# Side-chain substitutions in a minibinder against a CopC domain-containing protein

A leucine on a surface loop, with a lysine and a glutamate close by, marks the site studied here on a CopC domain-containing protein from Alphaproteobacteria. Neighbouring strands add a histidine and a threonine. The binder is a helical miniprotein of 92 residues.

Target sequence: MKTTACTLALLSCLLFDGSAWAHAHLQAEAPAAGGTVGTAPAALSLTFSEGLEIKLSGVTLKGSDGKAVSTGAPSLSPSDDKVMMVPITGQLGAGIYTVEWHALAKDGHTTHGTYQFTVGH

Starting binder sequence: PFSLDGFSEDNLEIFRILIGKRRGRPIAEENLDEVAASMAEIFEEAGSDDEEAVLEYALREFREDLGAPNMTFSDDVKEAIRRAFRAYRAAQ

Predicted structure:
Amino acid sequence: MKTTACTLALLSCLLFDGSAWAHAHLQAEAPAAGGTVGTAPAALSLTFSEGLEIKLSGVTLKGSDGKAVSTGAPSLSPSDDKVMMVPITGQLGAGIYTVEWHALAKDGHTTHGTYQFTVGH
Amino acid sequence: PFSLDGFSEDNLEIFRILIGKRRGRPIAEENLDEVAASMAEIFEEAGSDDEEAVLEYALREFREDLGAPNMTFSDDVKEAIRRAFRAYRAAQ
Repeated sequence: MKTTACTLALLSCLLFDGSAWAHAHLQAEAPAAGGTVGTAPAALSLTFSEGLEIKLSGVTLKGSDGKAVSTGAPSLSPSDDKVMMVPITGQLGAGIYTVEWHALAKDGHTTHGTYQFTVGH
Repeated sequence: PFSLDGFSEDNLEIFRILIGKRRGRPIAEENLDEVAASMAEIFEEAGSDDEEAVLEYALREFREDLGAPNMTFSDDVKEAIRRAFRAYRAAQ
């Protein structure tokens, strides 16, 4: 009768369901997290759960050697203030790339995270 | 103190957000004097006449206030901070 220790943690999370007050969370990205693309992308696209203050949001793109890859200024998609577009102005050879992002949501809260993608061949 | 007259509404909104985070409360649109006073404190704490050194100090302070240690700032925001420092210096 070894039951339910895990369910206690689940119940605690449900009691604090304040998702209407949630910070901007990364929901989707292109190139996809953990994904592989055959050719170097011209830009990063990051979709968040809330609209962004774009002038105080952005990314750092690093190659597998830890060196930053040059990027242009972040902008919002013309049709969606939850979508950050970041031009890639440096060169991307084949390899694994790390995206470190930070976002200031319209509600005033900051979030950050990382993900990786691979450029093939 | 110094004046923030002549800054664009976009830049003033950015300054209010940054100072609001620093103060732990939103800054109302009409309270530009409070924004300028807080920015003057930062510029004085930087303790340098080198505009780029002051900019780097201010950005570090704002990253800490935002809880975003890896945050990058757009060239537009950086230039707005430089212009604010120039206005601060001119008023001294």

All structures are predicted, and each effect comes from comparing computed interfaces rather than from measurement. Every design is made from the current lead, the best sequence up to that point. Residues belong to the binder unless marked as the target's.

At the start, I17 and L18 of helix 1 gather around target L56, together with M71 and F73 of the loop between helices 3 and 4. Helix 1 also meets target E53 and K55, while the end of helix 3 and the loop lie along target T110 and H102.

## Helix 3 and the adjoining loop

The first design makes the substitution L66M in helix 3, where leucine rests against target T110 and forms a backbone hydrogen bond with it. Carrying L66M, the binder is predicted to bind like the starting sequence, which remains the lead. Methionine keeps both interactions and also reaches target L104, but I17 loses touch with target L56, so gain and loss may cancel.

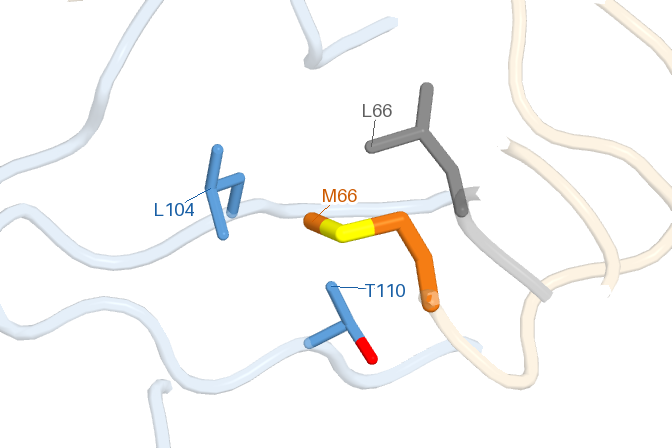
L66M beside target L104 and T110, with the old side chain in gray, the new one in orange and target residues in blue. In every panel, a dashed line is a polar contact in that particular model; a bond that most other predictions lack is treated as absent in the text.

K21A+T72Q+V77A alters a helix 1 lysine that hydrogen-bonds to the backbone of target G108, a loop threonine whose backbone bonds to target H102, and a helix 4 valine that grazes target K55. When these substitutions enter the binder, predicted affinity for the target falls. The binder cannot be placed reliably, and the loss cannot be assigned to any one change.

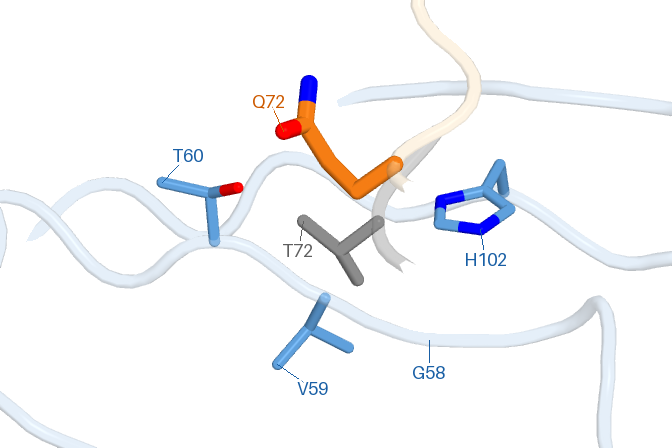
T72Q with target G58, V59, T60 and H102.

## Helix 1 and the contacts along the strands

In E13R+T72L, the outgoing glutamate of helix 1 sits near the like charge of target E53, and the threonine holds target H102 through its backbone. Here the pair raises predicted binding, and the design becomes the current lead. R13 forms a salt bridge with target E53, although it lies near the positive target K106. L72 keeps the backbone bond and adds side-chain contact with target H102. Elsewhere, D10 settles against target K55 and I17 leaves target L56. Turning repulsion into attraction and burying more surface could both contribute.

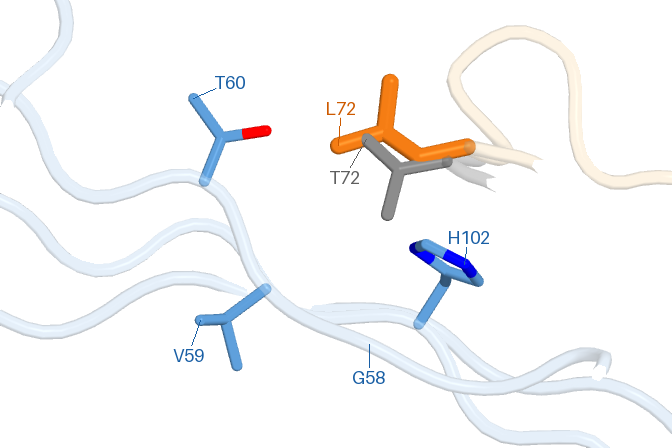
T72L with target G58, V59, T60 and H102.

I14Y+L18I+G67T changes two helix 1 residues that lean on target L56 and a loop glycine at the fringe of target T110. Versus the current lead, this variant is predicted to be a far weaker binder. No dependable arrangement of the complex emerges. Altered shapes around target L56, or the loss of glycine's backbone freedom, may be responsible.

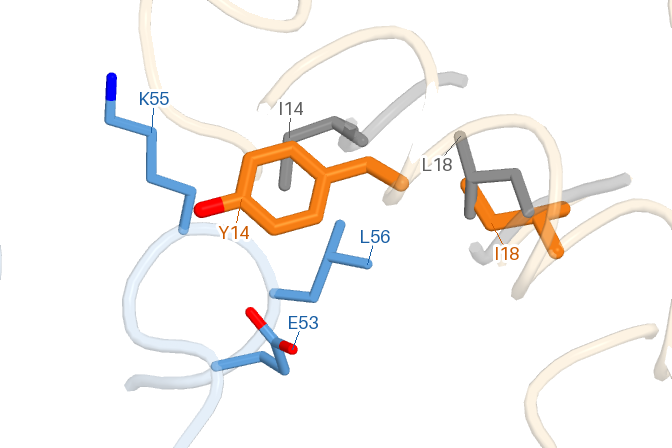
I14Y+L18I near target E53, K55 and L56.

L66T puts a smaller, polar residue in place of the leucine that touches and hydrogen-bonds to target T110. No effect on affinity is expected, and the lead keeps leucine. T66 retains only the backbone bond, but A68 now meets target T110, L72 meets target V59, and S74 forms a backbone-to-backbone hydrogen bond with target K55. These gains may offset the missing side-chain contact.

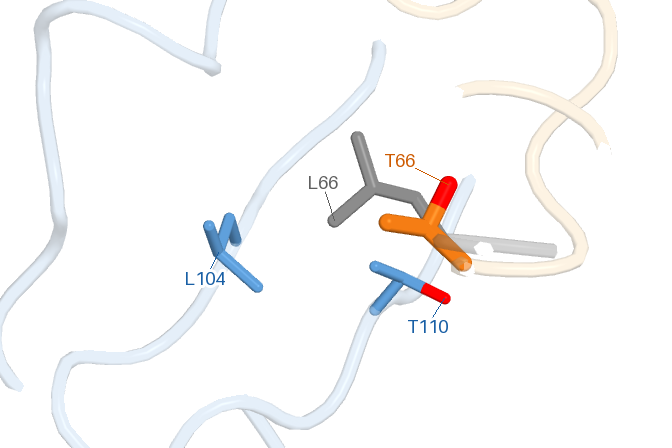
L66T beside target L104 and T110.

D10F replaces a helix 1 aspartate that lies against target K55 and forms a salt bridge with it. Carrying D10F, the binder is predicted to bind far worse than the current lead, and its position on the target becomes uncertain. Phenylalanine cannot pair with the lysine's charge, and its ring may crowd the target loop.

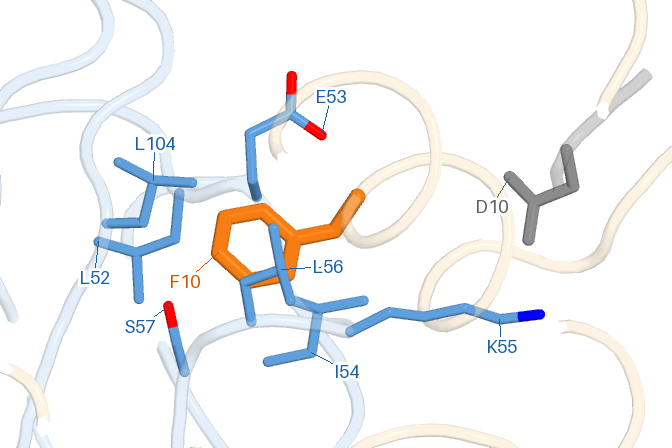
D10F, laid onto the earlier design's pose, with target L52 through S57 and L104.

R13E+L66V+L72T removes the arginine paired with target E53 and the leucines resting on target T110 and H102. With these substitutions in the binder, computed affinity falls sharply, and no reliable complex is obtained. Positions 13 and 72 are back to their starting residues, so renewed repulsion and reduced packing are plausible causes, though valine may add a cost of its own.

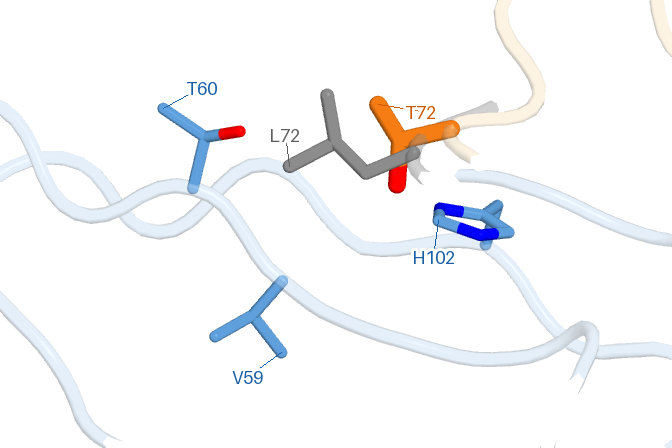
L72T with target V59, T60 and H102.

A68I enlarges a loop alanine that has no steady contact with the target. Here A68I raises modelled binding and is carried forward. Isoleucine lies against both target H102 and T110, while D10 gives up its close packing with target K55 but keeps the salt bridge. The branched side chain probably covers a stretch of strand surface that alanine is too short to hold.

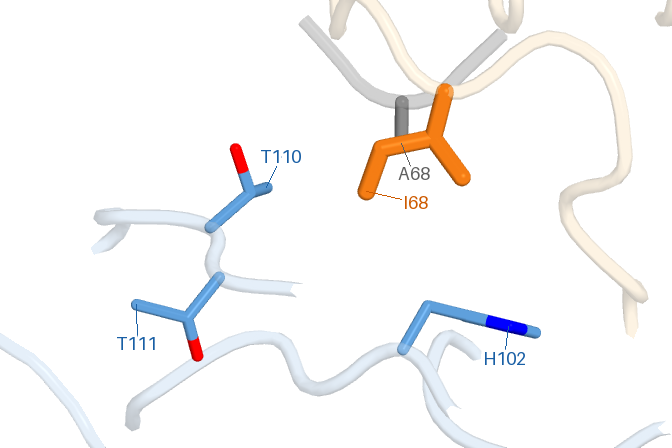
A68I with target H102, T110 and T111.

## Around the target's leucine and charged side chains

I14L+F73Y modifies two residues in contact with target L56, one from helix 1 and one from the loop. Versus the current lead, the variant is expected to be the weaker binder. Both new side chains still touch target L56, but the salt bridge from D10 to target K55 is lost. The changed branching or the added hydroxyl may shift the fit, and this design cannot separate the two.

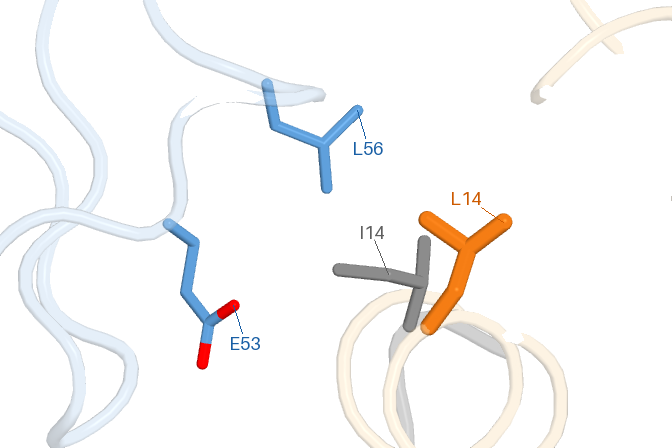
I14L near target E53 and L56.

R13K exchanges the arginine that bridges to target E53 for another positive residue. No effect on affinity is expected, so arginine stays. Lysine makes the same salt bridge and is likewise near target K106, which suggests that the charge matters more than the group bearing it.

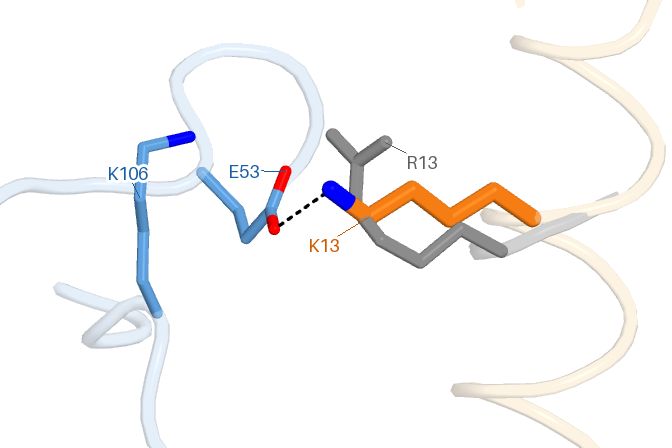
R13K with target E53 and K106.

## The rim of the site

L66F introduces an aromatic ring where leucine has side-chain contact and a backbone hydrogen bond with target T110. Carrying L66F, the binder is predicted to bind better than the current lead and takes its place. F66 still rests on target T110, but its backbone bond is gone, as is the bond from K21 to target G108. N70 gains a hydrogen bond to target E100. Since methionine and threonine make little difference here, the flat ring may seat this region more favorably, although the contacts alone do not explain the gain.

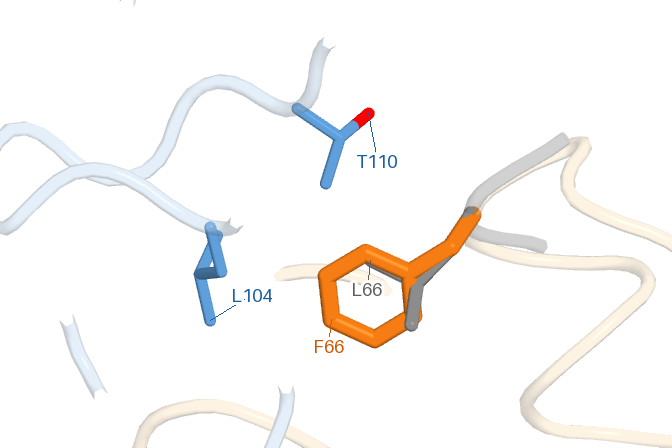
L66F beside target L104 and T110.

D10W places tryptophan at the aspartate that pairs with target K55. When it enters the binder, predicted affinity drops steeply, and the complex has no well-defined geometry. As with D10F, a negative charge gives way to a bulky ring, and either the lost salt bridge or crowding could account for the result.

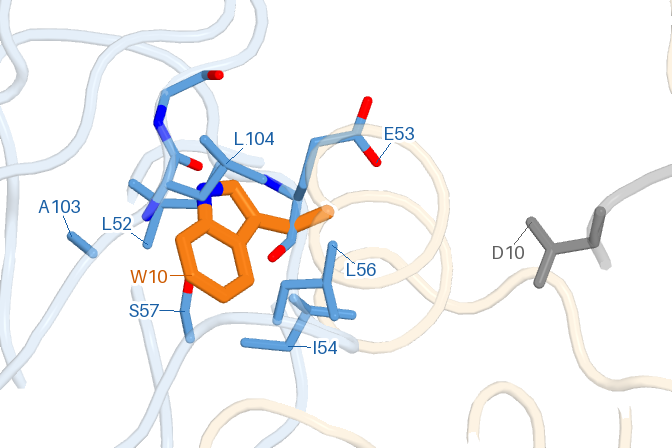
D10W, laid onto the earlier design's pose, with target residues including E53, L56, S57 and L104.

V77Y changes the helix 4 valine, which in the current lead sits against target K55. Here V77Y greatly lowers computed binding. The binder's placement is too uncertain to show new contacts, but the space beside the lysine may be too tight for tyrosine.

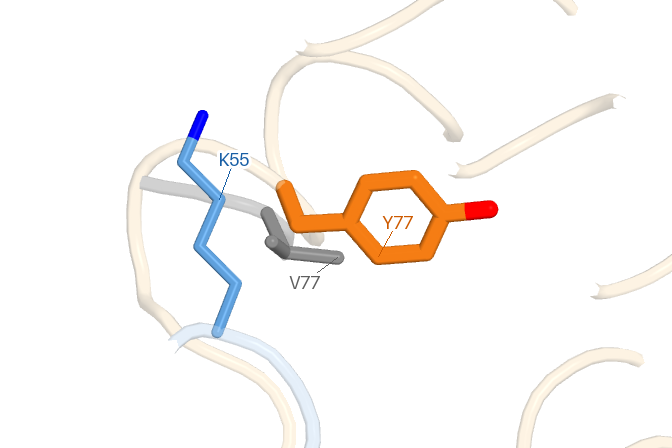
V77Y beside target K55.

## Backbone pairing and its neighbouring charges

L72Y replaces the loop leucine whose backbone bonds to target H102. Versus the current lead, the L72Y variant is predicted to be much the weaker binder, with no trustworthy bound structure. A backbone bond holds this position close to the target strand, where a long, rigid ring probably lacks room.

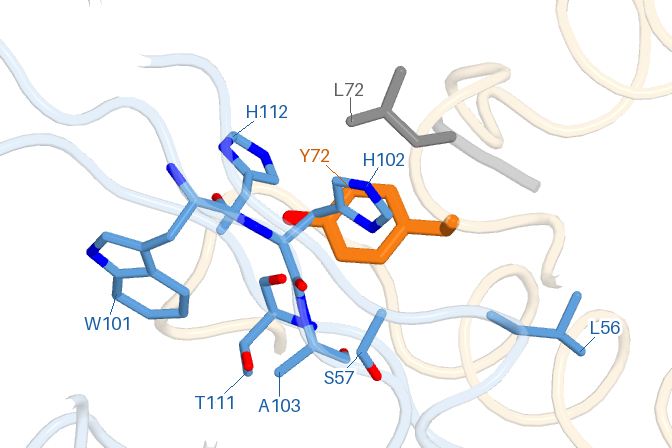
L72Y, laid onto the earlier design's pose, with target residues including L56, W101, H102 and H112.

R13E, now on its own, reverses the charge of the residue paired with target E53. The expected effect on affinity is detrimental. E13 again faces a like charge on target E53, and D10 loses its salt bridge to target K55. Together with the neutral R13K result, this supports a preference for positive charge at position 13.

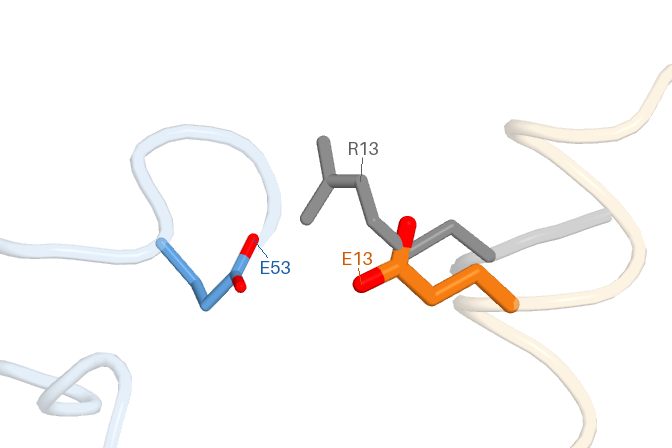
R13E opposite target E53.

A28G+R60D+L72I combines changes at a loop alanine and a helix 3 arginine, neither in steady contact with the target, with a change at the leucine bonded to target H102. Carrying all three, the binder is predicted to bind better and becomes the current lead. I72 keeps the backbone bond and nestles against target G58, V59 and H102, while G28 and D60 stay out of the interface. Isoleucine's branch near the backbone suits an extended chain and may explain the gain, but indirect effects of the other two substitutions cannot be excluded.

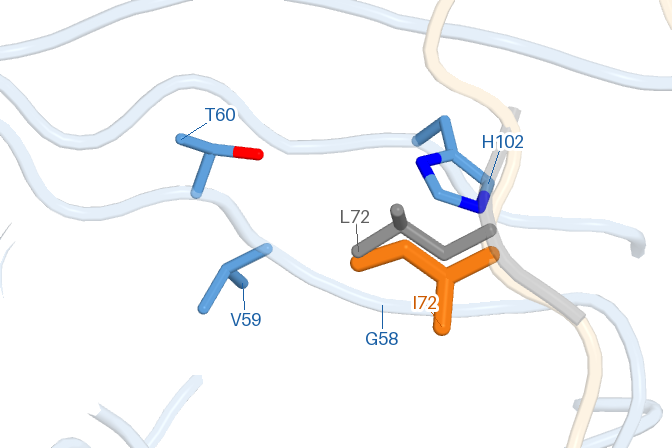
L72I with target G58, V59, T60 and H102.

S38P+S74D+R89L alters positions in helices 2 and 4 that lack steady target contacts, along with loop residue S74, which touches target K55 and pairs with its backbone. With these substitutions in place, modelled affinity rises, and all three are kept. D74 makes the same contacts as serine, P38 and L89 gain none, and I14 loses a contact with target K55. A negative charge near that lysine could help, but the contacts leave the improvement unexplained.

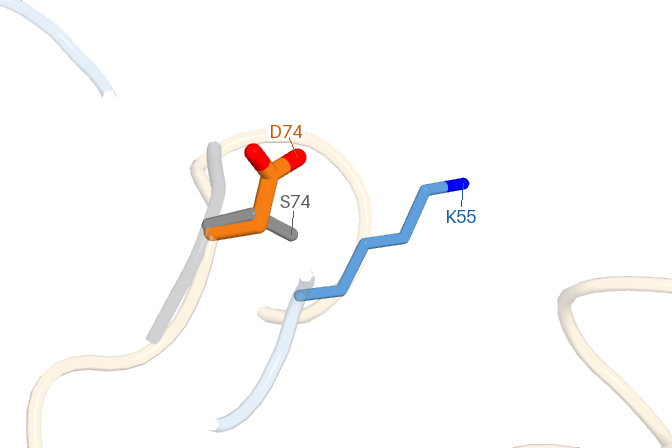
S74D beside target K55.

## The hydrophobic contacts

I14L+I68L+F73W changes the isoleucine and phenylalanine that touch target L56, and the isoleucine spanning target H102 and T110. Here the combination lowers predicted binding and is not retained. L14 and W73 still meet target L56, and L68 additionally reaches target H112. I17 returns to target L56, and the hydrogen bonds from K21 to target G108 and from position 66 to target T110 reappear. However, D10 loses its salt bridge to target K55, L18 leaves target L56, and I72 loses its backbone bond to target H102. The interface seems to shift, giving up interactions worth more than those it gains.

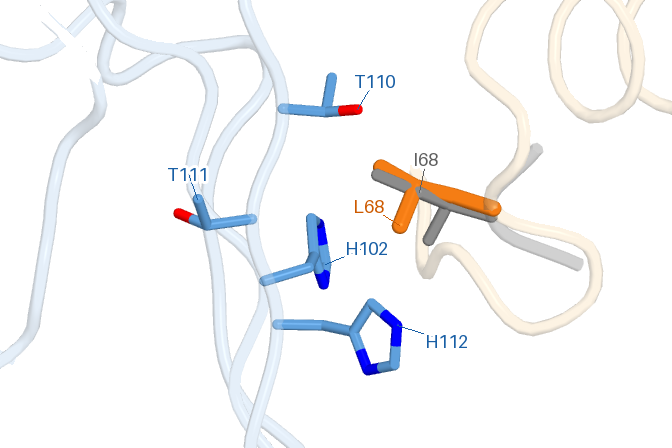
I68L with target H102, T110, T111 and H112.

## The whole interface

The best design overall carries E13R+A28G+S38P+R60D+L66F+A68I+T72I+S74D+R89L. It is predicted to bind far better than the starting sequence, and its interface is modelled with confidence.

Final binder sequence: PFSLDGFSEDNLRIFRILIGKRRGRPIGEENLDEVAAPMAEIFEEAGSDDEEAVLEYALDEFREDFGIPNMIFDDDVKEAIRRAFRAYLAAQ

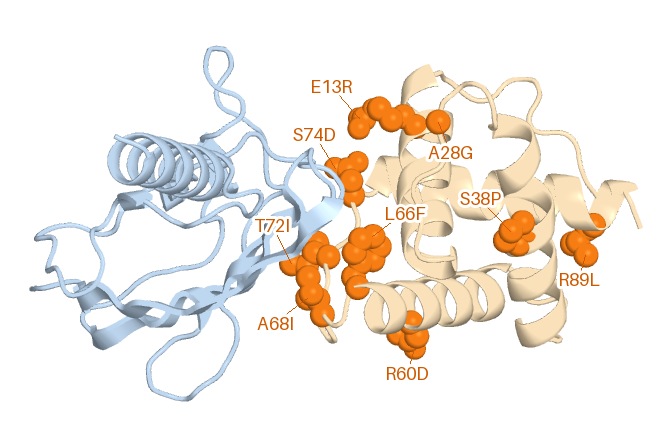
The final complex, with the target in pale blue, the binder in pale orange and side chains that differ from the start as orange spheres.

The predictions favor a hydrophobic cluster around target L56, formed by I14, L18, M71 and F73 and bordered by complementary charges. Position 13 is best positive, either arginine or lysine, to pair with target E53, which I17 also touches. Target K55 takes salt bridges from D10 and D76, a backbone hydrogen bond from D74, and contact from the compact V77.

Along the target strands, the predictions favor nonpolar side chains of particular shapes: phenylalanine at 66 on target T110, isoleucine at 68 across target H102 and T110, and isoleucine at 72 with its backbone bond to target H102 intact. The first two rest on single substitutions, whereas I72 is supported only in combination.

The models argue against a negative charge at 13 and against aromatic rings at 10, 72 and 77. They also disfavor every tested combination that reshapes the cluster around target L56, even with conservative substitutions. Added bulk is predicted to help at 66 and 68, over the target strands, while the target loop appears to call for matched charges and a close fit.